Client: The target is an H-type lectin domain-containing protein from Blautia, possibly a single domain of it: MAEVAGKKIKELELVTTVSGKDDLLIDTTPDTGSPQTKRISVGKFKEEMNRELNSALGGFQILTGRVDITPNANTPTAKAVVFSREFASAPVVITCPASSAPGTAITGTSASDVTKSGCNIYLTRSGTTTSTVMWVAIGPAK

The starting nanobody is: QVQLVETGGGLVQPGGSLRLSCTASGFDFDKGYATWYRQAPGKQRELVAVIEGKTGKTNYTDSVRGRFTISRDNTKNMVYLQMNSLKPEDTAVYYCNVNANSSWGQGTQVTVSS

Predicted structure:
């Protein structure tokens, strides 16, 4: 009985965390020829998995954030937001004041100049109190 | 009414540098913010960088972070975009804007090719 050199997978040391620089072994099966053992980095494998997950979710991406705006009284006041990840195209952006005084002191929030990389968030308030506007951006993932 | 004039574009090889300038007549940078956008042929305009006028805080999209630097000179009402390590995908017309102004300038063409 011939014994194959090497270790069974269960005999290897178990790790519980990985980094993008670590490698996975892959047996590849080309259209012609025999399977070959090659490697892929954990980082690259994660990219492939994320692409498949985005496809399964209909290709959408959701980003959220908060921005503090100090307005002039009764004057729409903007602040620019840069998205932490780009969209494939301009997303829909929804805004909401983080306030207990909606529709009285705070009369409006909105988004404009929406691009795949960022937008302008607006607040209108009767006074000058710095107010937080929460936002959600929903659109095609890149 | 705010008028925006972008200058400094040109043809440059990959890895090269350019500095874009923006003048914004009728605007006080200390009370707002300035942005750079870009638009490649057949694509939507995208935000590139932002600088707050009062605090000087900056932010960048991931595609340009570490390569581009937005800055301002409040005494001249000027906004700049220093573009280093340019790549072919940076080819676009670059626009500045201030406080989400509805009027745009003509932009300045940046072309990165060998």
């Amino acid at each position: 009985m011939a014994e194959v050199a090497g270790k069974k997978i269960k005999e290897l040391e178990l790790v519980t965390t990985v980094s993008g620089k670590d490698d996975l072994l892959i047996d590849t099966t080309p259209d012609t020829g025999s399977p070959q053992t090659k490697r892929i980095s954990v980082g690259k494998f994660k990219e492939e998995m994320n692409r498949e997950l985005n496809s399964a979710l209909g290709g959408f991406q959701i980003l959220t954030g908060r921005v503090d705006i100090t307005p002039n009284a009764n004057t729409p006041t903007a602040k620019a937001v840069v998205f932490s990840r780009e969209f494939a195209s301009a997303p829909v952006v929804i805004t909401c004041p983080a306030s207990s005084a909606p529709g009285t002191a705070i009369t409006g929030t909105s988004a404009s100049d929406v691009t795949k990389s960022g937008c302008n968030i607006y607040l209108t308030r009767s006074g000058t109190t710095t107010s937080t506007v929460m936002w959600v951006a929903i659109g095609p993932a890149k | 009414q705010v008028q925006l004039v972008e200058t400094g574009g040109g043809l440059v090889q990959p890895g090269g540098s350019l500095r874009l300038s923006c003048t914004a007549s009728g605007f006080d940078f200390d009370k707002g913010y300035a942005t750079w956008y870009r638009q490649a042929p057949g694509k939507q305009r995208e935000l590139v960088a932002v600088i707050e006028g009062k605090t000087g805080k900056t932010n960048y999209t991931d595609s340009v972070r570490g390569r581009f630097t937005i800055s301002r000179d409040n005494t001249k009402n000027m906004v700049y975009l220093q573009m280093n390590s340019l790549k072919p995908e940076d080819t676009a017309v670059y626009y500045c804007n201030v406080n989400a102004n509805s009027s745009w300038g003509q932009g300045t063409q940046v072309t990165v090719s060998s």

Consultant: All structures and binding changes here come from a prediction model's scoring of the interface, not from experiments.

Client: Numbering the nanobody sequentially, what does Y33→F + V50→N + A100→L do?

Consultant: Predicted affinity falls. The model cannot place this variant reliably, so the cause is unclear. In the starting design, which remains the current lead, Y33 in CDR1 lies against target A78, K79 and A80, V50 in CDR2 meets target A80, and A100 in CDR3 meets target N120.

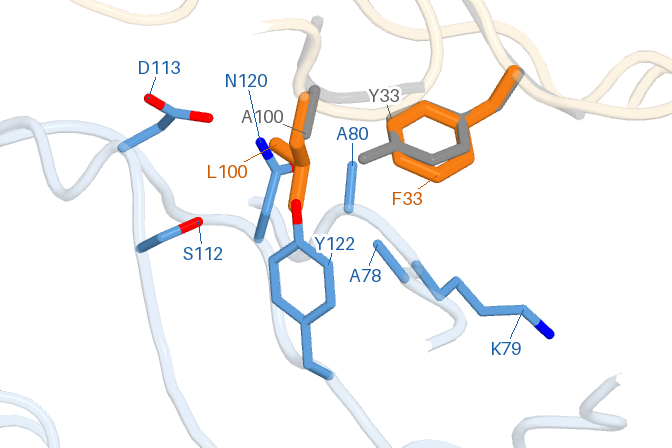
Y33→F and A100→L overlaid on the earlier pose near target A78, K79, A80 and N120, with old side chains gray, new ones orange and target residues blue. Only one of the repeated predictions is pictured each time, with dashes for its possible hydrogen bonds; the text follows the consensus of the predictions, so the two can differ.

Client: And Y33→F alone?

Consultant: That is a large predicted gain, and it becomes the current lead. The ring keeps its contacts with target A78, K79 and A80 but gives up the hydrogen bond to target N120, while framework L47 stops packing against target S117. The hydroxyl may have fitted poorly despite its bond.

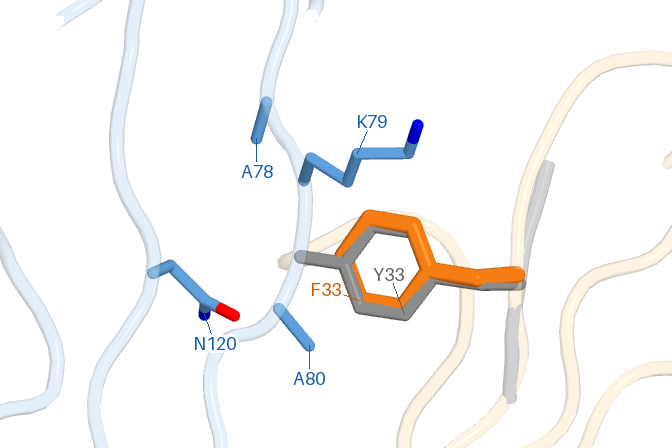
Y33→F beside target A78, K79, A80 and N120.

Client: What about A100→V?

Consultant: Computed binding goes down sharply, with no dependable pose. The alanine sits against target N120, perhaps too snugly to allow a branched side chain.

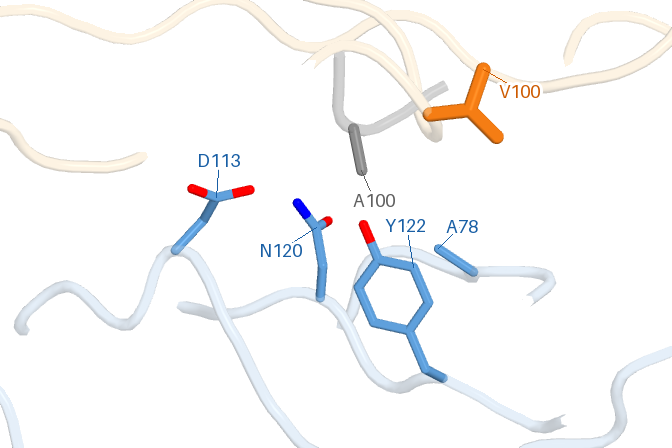
A100→V overlaid on the earlier pose near target N120 and Y122.

Client: How does G32→R + F33→Q fare?

Consultant: Predicted affinity rises, and both mutations enter the current lead. Where glycine had no steady contact, R32 hydrogen-bonds to target loop residue N72. Q33 leaves target A78, keeps K79 and A80, and bonds to the A80 backbone. The nanobody also shifts, with framework Y37 now bonding to target N120 and Q44 to the backbone of target V114. Neither mutation can take the credit alone.

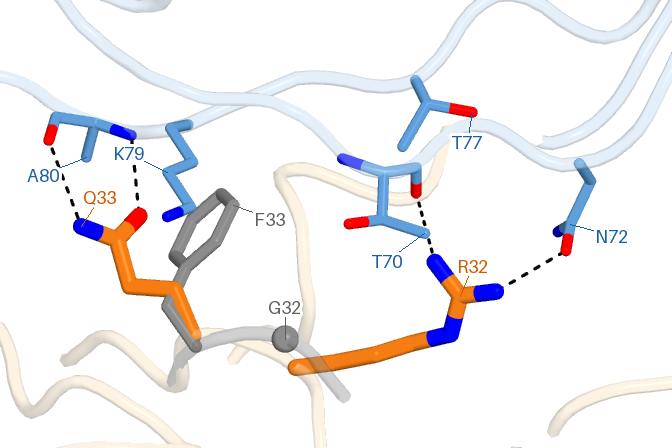
G32→R and F33→Q near target N72, K79 and A80, with the old binder overlaid on the new pose.

Client: What happens with Q33→L?

Consultant: It is far inferior by the score and cannot be placed with confidence. Leucine's side chain cannot make glutamine's hydrogen bond to the target A80 backbone. Phenylalanine did without it earlier, so the bond may matter specifically in the shifted pose.

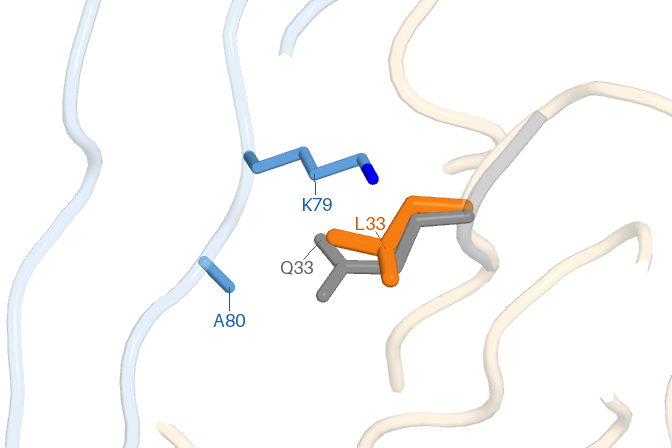
Q33→L overlaid on the earlier pose beside target K79 and A80.

Client: And N99→T, in CDR3?

Consultant: A predicted loss. N99 rests on target T77 and bonds to the target A78 backbone, whereas threonine only grazes that strand. Branching close to the backbone may suit this position poorly.

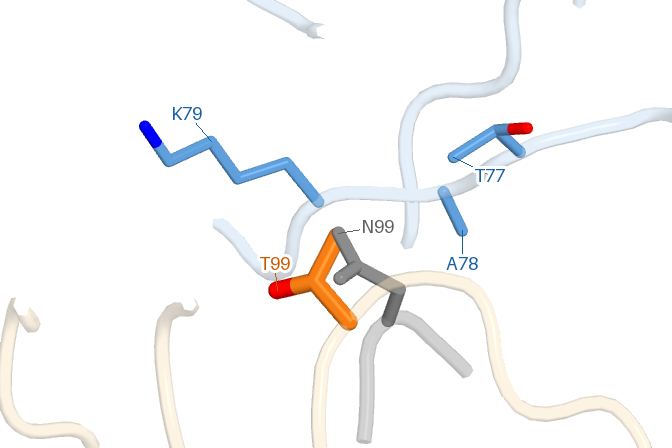
N99→T beside target T77, A78 and K79.

Client: What comes of R32→S + V50→F + N99→M?

Consultant: Predicted affinity falls steeply, and no reliable pose emerges. The mutations replace residues touching target N72, V82 and T77, respectively. Serine may be too short or phenylalanine too bulky, but the effects cannot be separated.

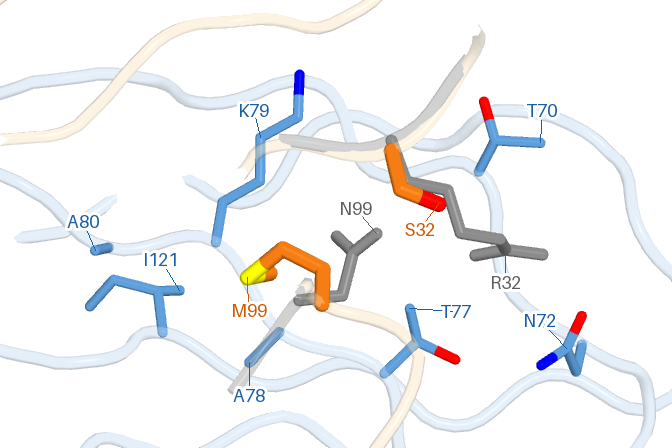
R32→S and N99→M overlaid on the earlier pose near target N72, T77 and A78.

Client: How about V50→L + N99→L + N101→G?

Consultant: Computed binding goes up, making this the current lead. L50 contacts target A80 and V81, a good nonpolar match, where valine touched V82. L99 pairs backbone to backbone with target A78 and packs against A78 and N120. G101 just brushes target T75 and P76, where asparagine had no steady partner. Nearby, binder A100 trades target N120 and Y122 for a backbone bond to N72, and binder Y37 gains packing against N120.

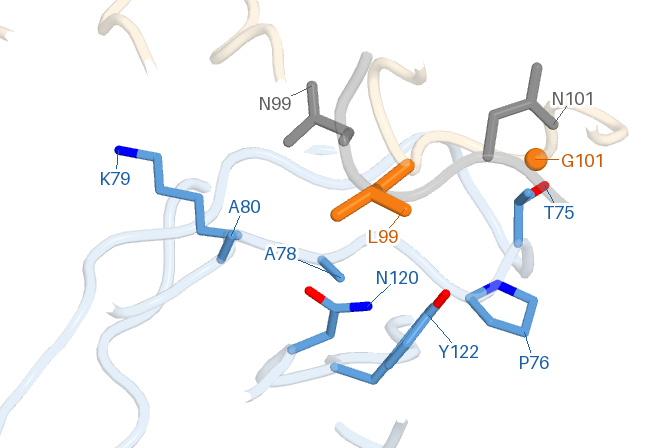
N99→L and N101→G near target T75, P76, A78 and N120.

Client: What does T35→I do in CDR1?

Consultant: Predicted affinity is essentially unchanged, so the current lead keeps threonine. Isoleucine turns a glancing contact with target A80 into real packing, and binder L47 picks up target V82, but the extra contact brings no clear benefit.

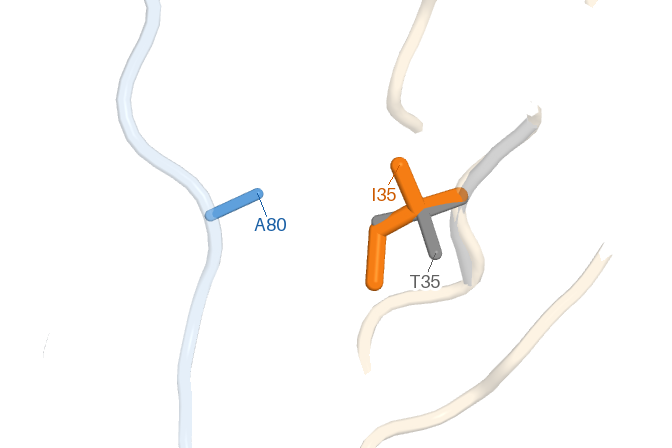
T35→I beside target A80.

Client: And G101→R?

Consultant: A large predicted loss. Glycine skimmed target T75 and P76, while arginine only grazes target Y122. Binder L99 loses its backbone bond to target A78, Y37 its packing on target N120, and Q44 its bond to target V114. The long side chain, or the loss of glycine's flexibility, may unseat CDR3.

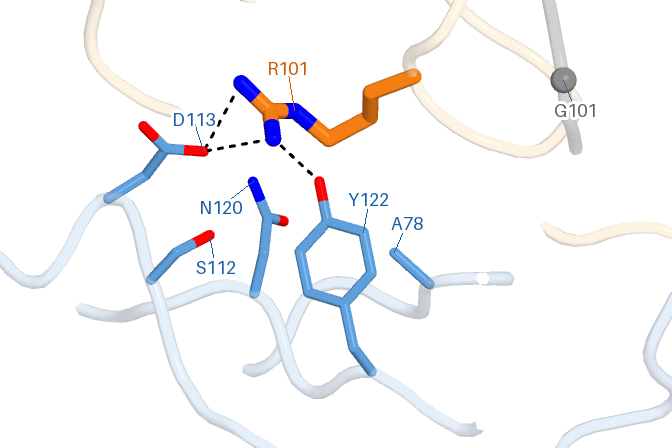
G101→R near target A78, N120 and Y122, with the old binder overlaid on the new pose.

Client: Where does R32→Q + N59→S land?

Consultant: It is inferior by the score. In the current lead, R32 bonds to both target N72 and the target T70 backbone, and the shorter glutamine holds neither. S59 in CDR2 still touches target V82, so position 32 is the likelier cause, though it is not isolated.

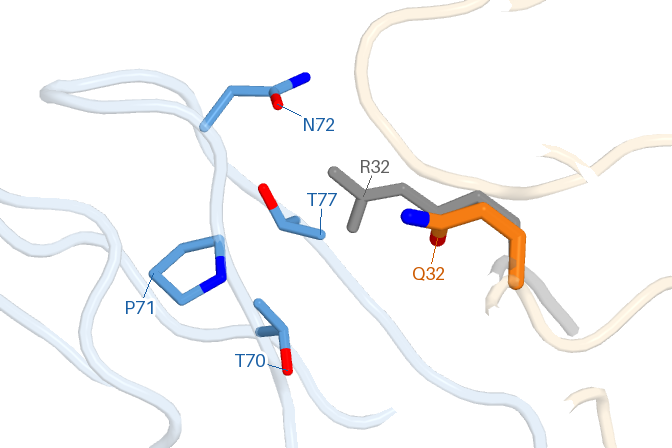
R32→Q near target T70 and N72.

Client: What about E52→M + N59→Q + L99→Y?

Consultant: Computed binding drops a long way, leaving no trustworthy pose. Methionine cannot keep the salt bridge from E52 in CDR2 to target K79, and tyrosine may crowd target A78 and N120. Either could contribute, as could the change beside target V82.

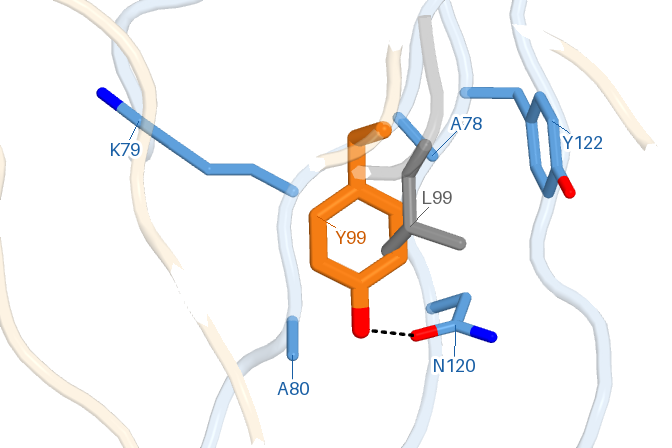
L99→Y near target A78 and N120.

Client: And the reversion L99→N?

Consultant: Predicted affinity falls. Asparagine makes only faint contact with target N72 and T77. Leucine's packing and backbone pairing with target A78 disappear, along with binder A100's bond to target N72. This single mutation shows that leucine contributes in the current lead, probably by seating CDR3 against the strand.

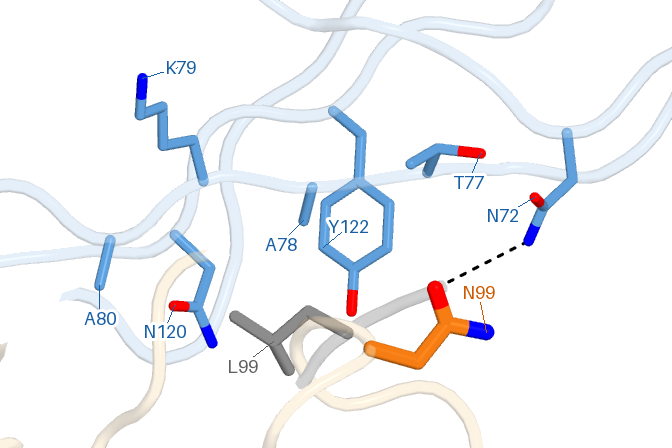
L99→N near target N72, T77, A78 and N120.

Client: How does R32→E + N59→L + L99→R do?

Consultant: It is much inferior by the score, and the pose moves. E32 loses the bonds to target T70 and N72; unlike arginine, glutamate cannot donate a hydrogen bond to a backbone carbonyl. R99 gives up target A78 and N120 and scarcely reaches N72, while L59 stays on target V82. The two lost anchors plausibly share the blame.

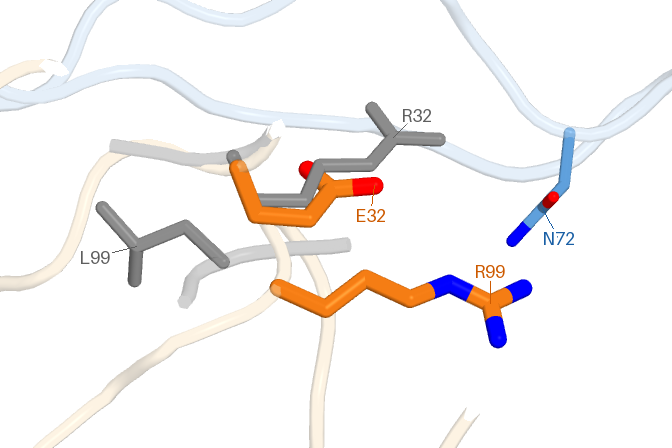
R32→E and L99→R near target N72, with the old binder overlaid on the new pose.

Client: What about L99→I + A100→Y + G101→S?

Consultant: Computed binding goes down substantially. I99 packs against target A78 and K79 but lacks leucine's backbone bond and N120 contact, another hint against branching near the backbone. Y100 adds packing on target N72 and still bonds to it, while S101 has no steady contact. Whatever tyrosine adds, it does not rescue the combination.

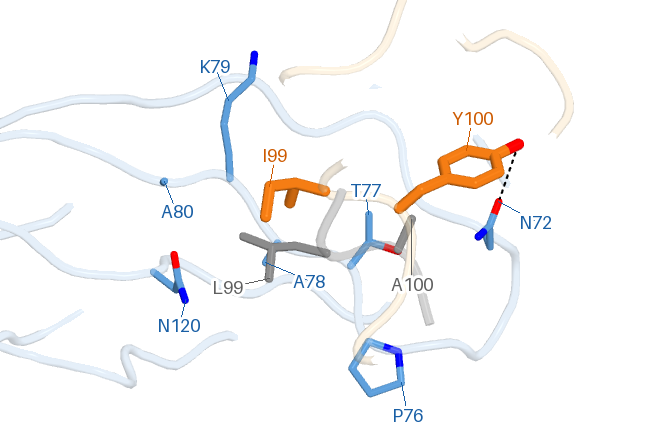
L99→I and A100→Y near target N72, A78, K79 and N120.

Client: And L50→I + E52→M + G101→P?

Consultant: A heavy predicted loss, without a credible pose. The salt bridge to target K79 is again removed, the side chain facing target A80 and V81 changes shape, and proline stiffens CDR3. Their shares are unknown.

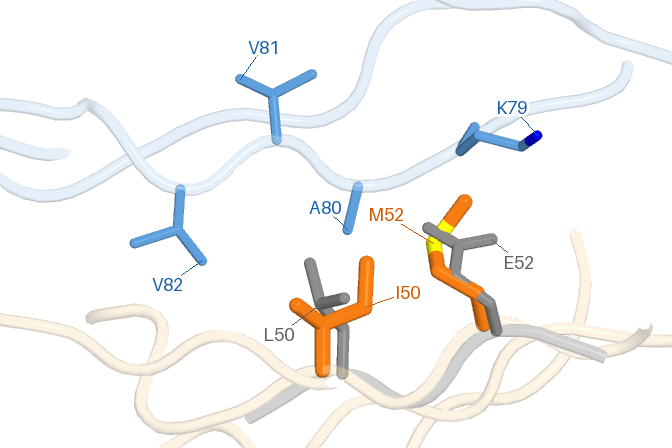
L50→I and E52→M overlaid on the earlier pose near target K79, A80 and V81.

Client: Which design is best overall?

Consultant: The lead from round eight, carrying G32→R + Y33→Q + V50→L + N99→L + N101→G. It is far superior to the start by the score, and its interface is confidently predicted: QVQLVETGGGLVQPGGSLRLSCTASGFDFDKRQATWYRQAPGKQRELVALIEGKTGKTNYTDSVRGRFTISRDNTKNMVYLQMNSLKPEDTAVYYCNVLAGSSWGQGTQVTVSS

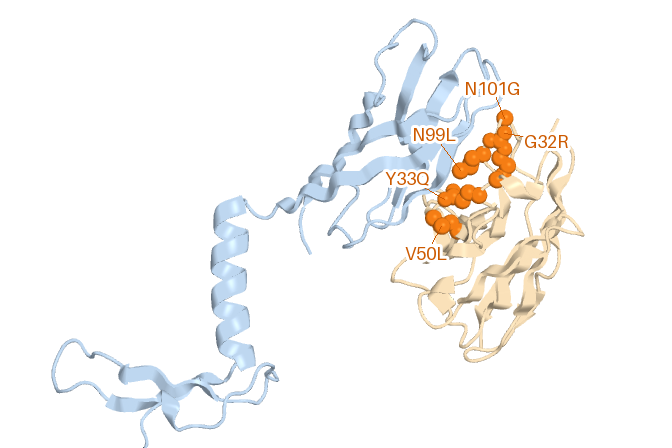
The final complex, target pale blue and binder pale orange, with side chains that differ from the start as orange spheres.

Client: What does this target want from a binder?

Consultant: The predictions favor covering the target strand from A78 to V82 with moderate-sized side chains, secured by backbone hydrogen bonds. The best-supported choices are binder Q33, bonding to target A80, and L99, pairing with target A78 and packing against N120. Binder L47, L50 and N59 cover target A80 to V82, while Y37 holds target N120.

Around that core, they favor a long donor at binder position 32 for target T70 and N72, and an acid at 52 for target K79, though neither is changed in isolation. Positions 100 and 101 do best small. Avoid leucine at 33, a short polar residue at 99, valine at 100 and arginine at 101, and do not expect added packing alone, as at 35, to raise predicted affinity.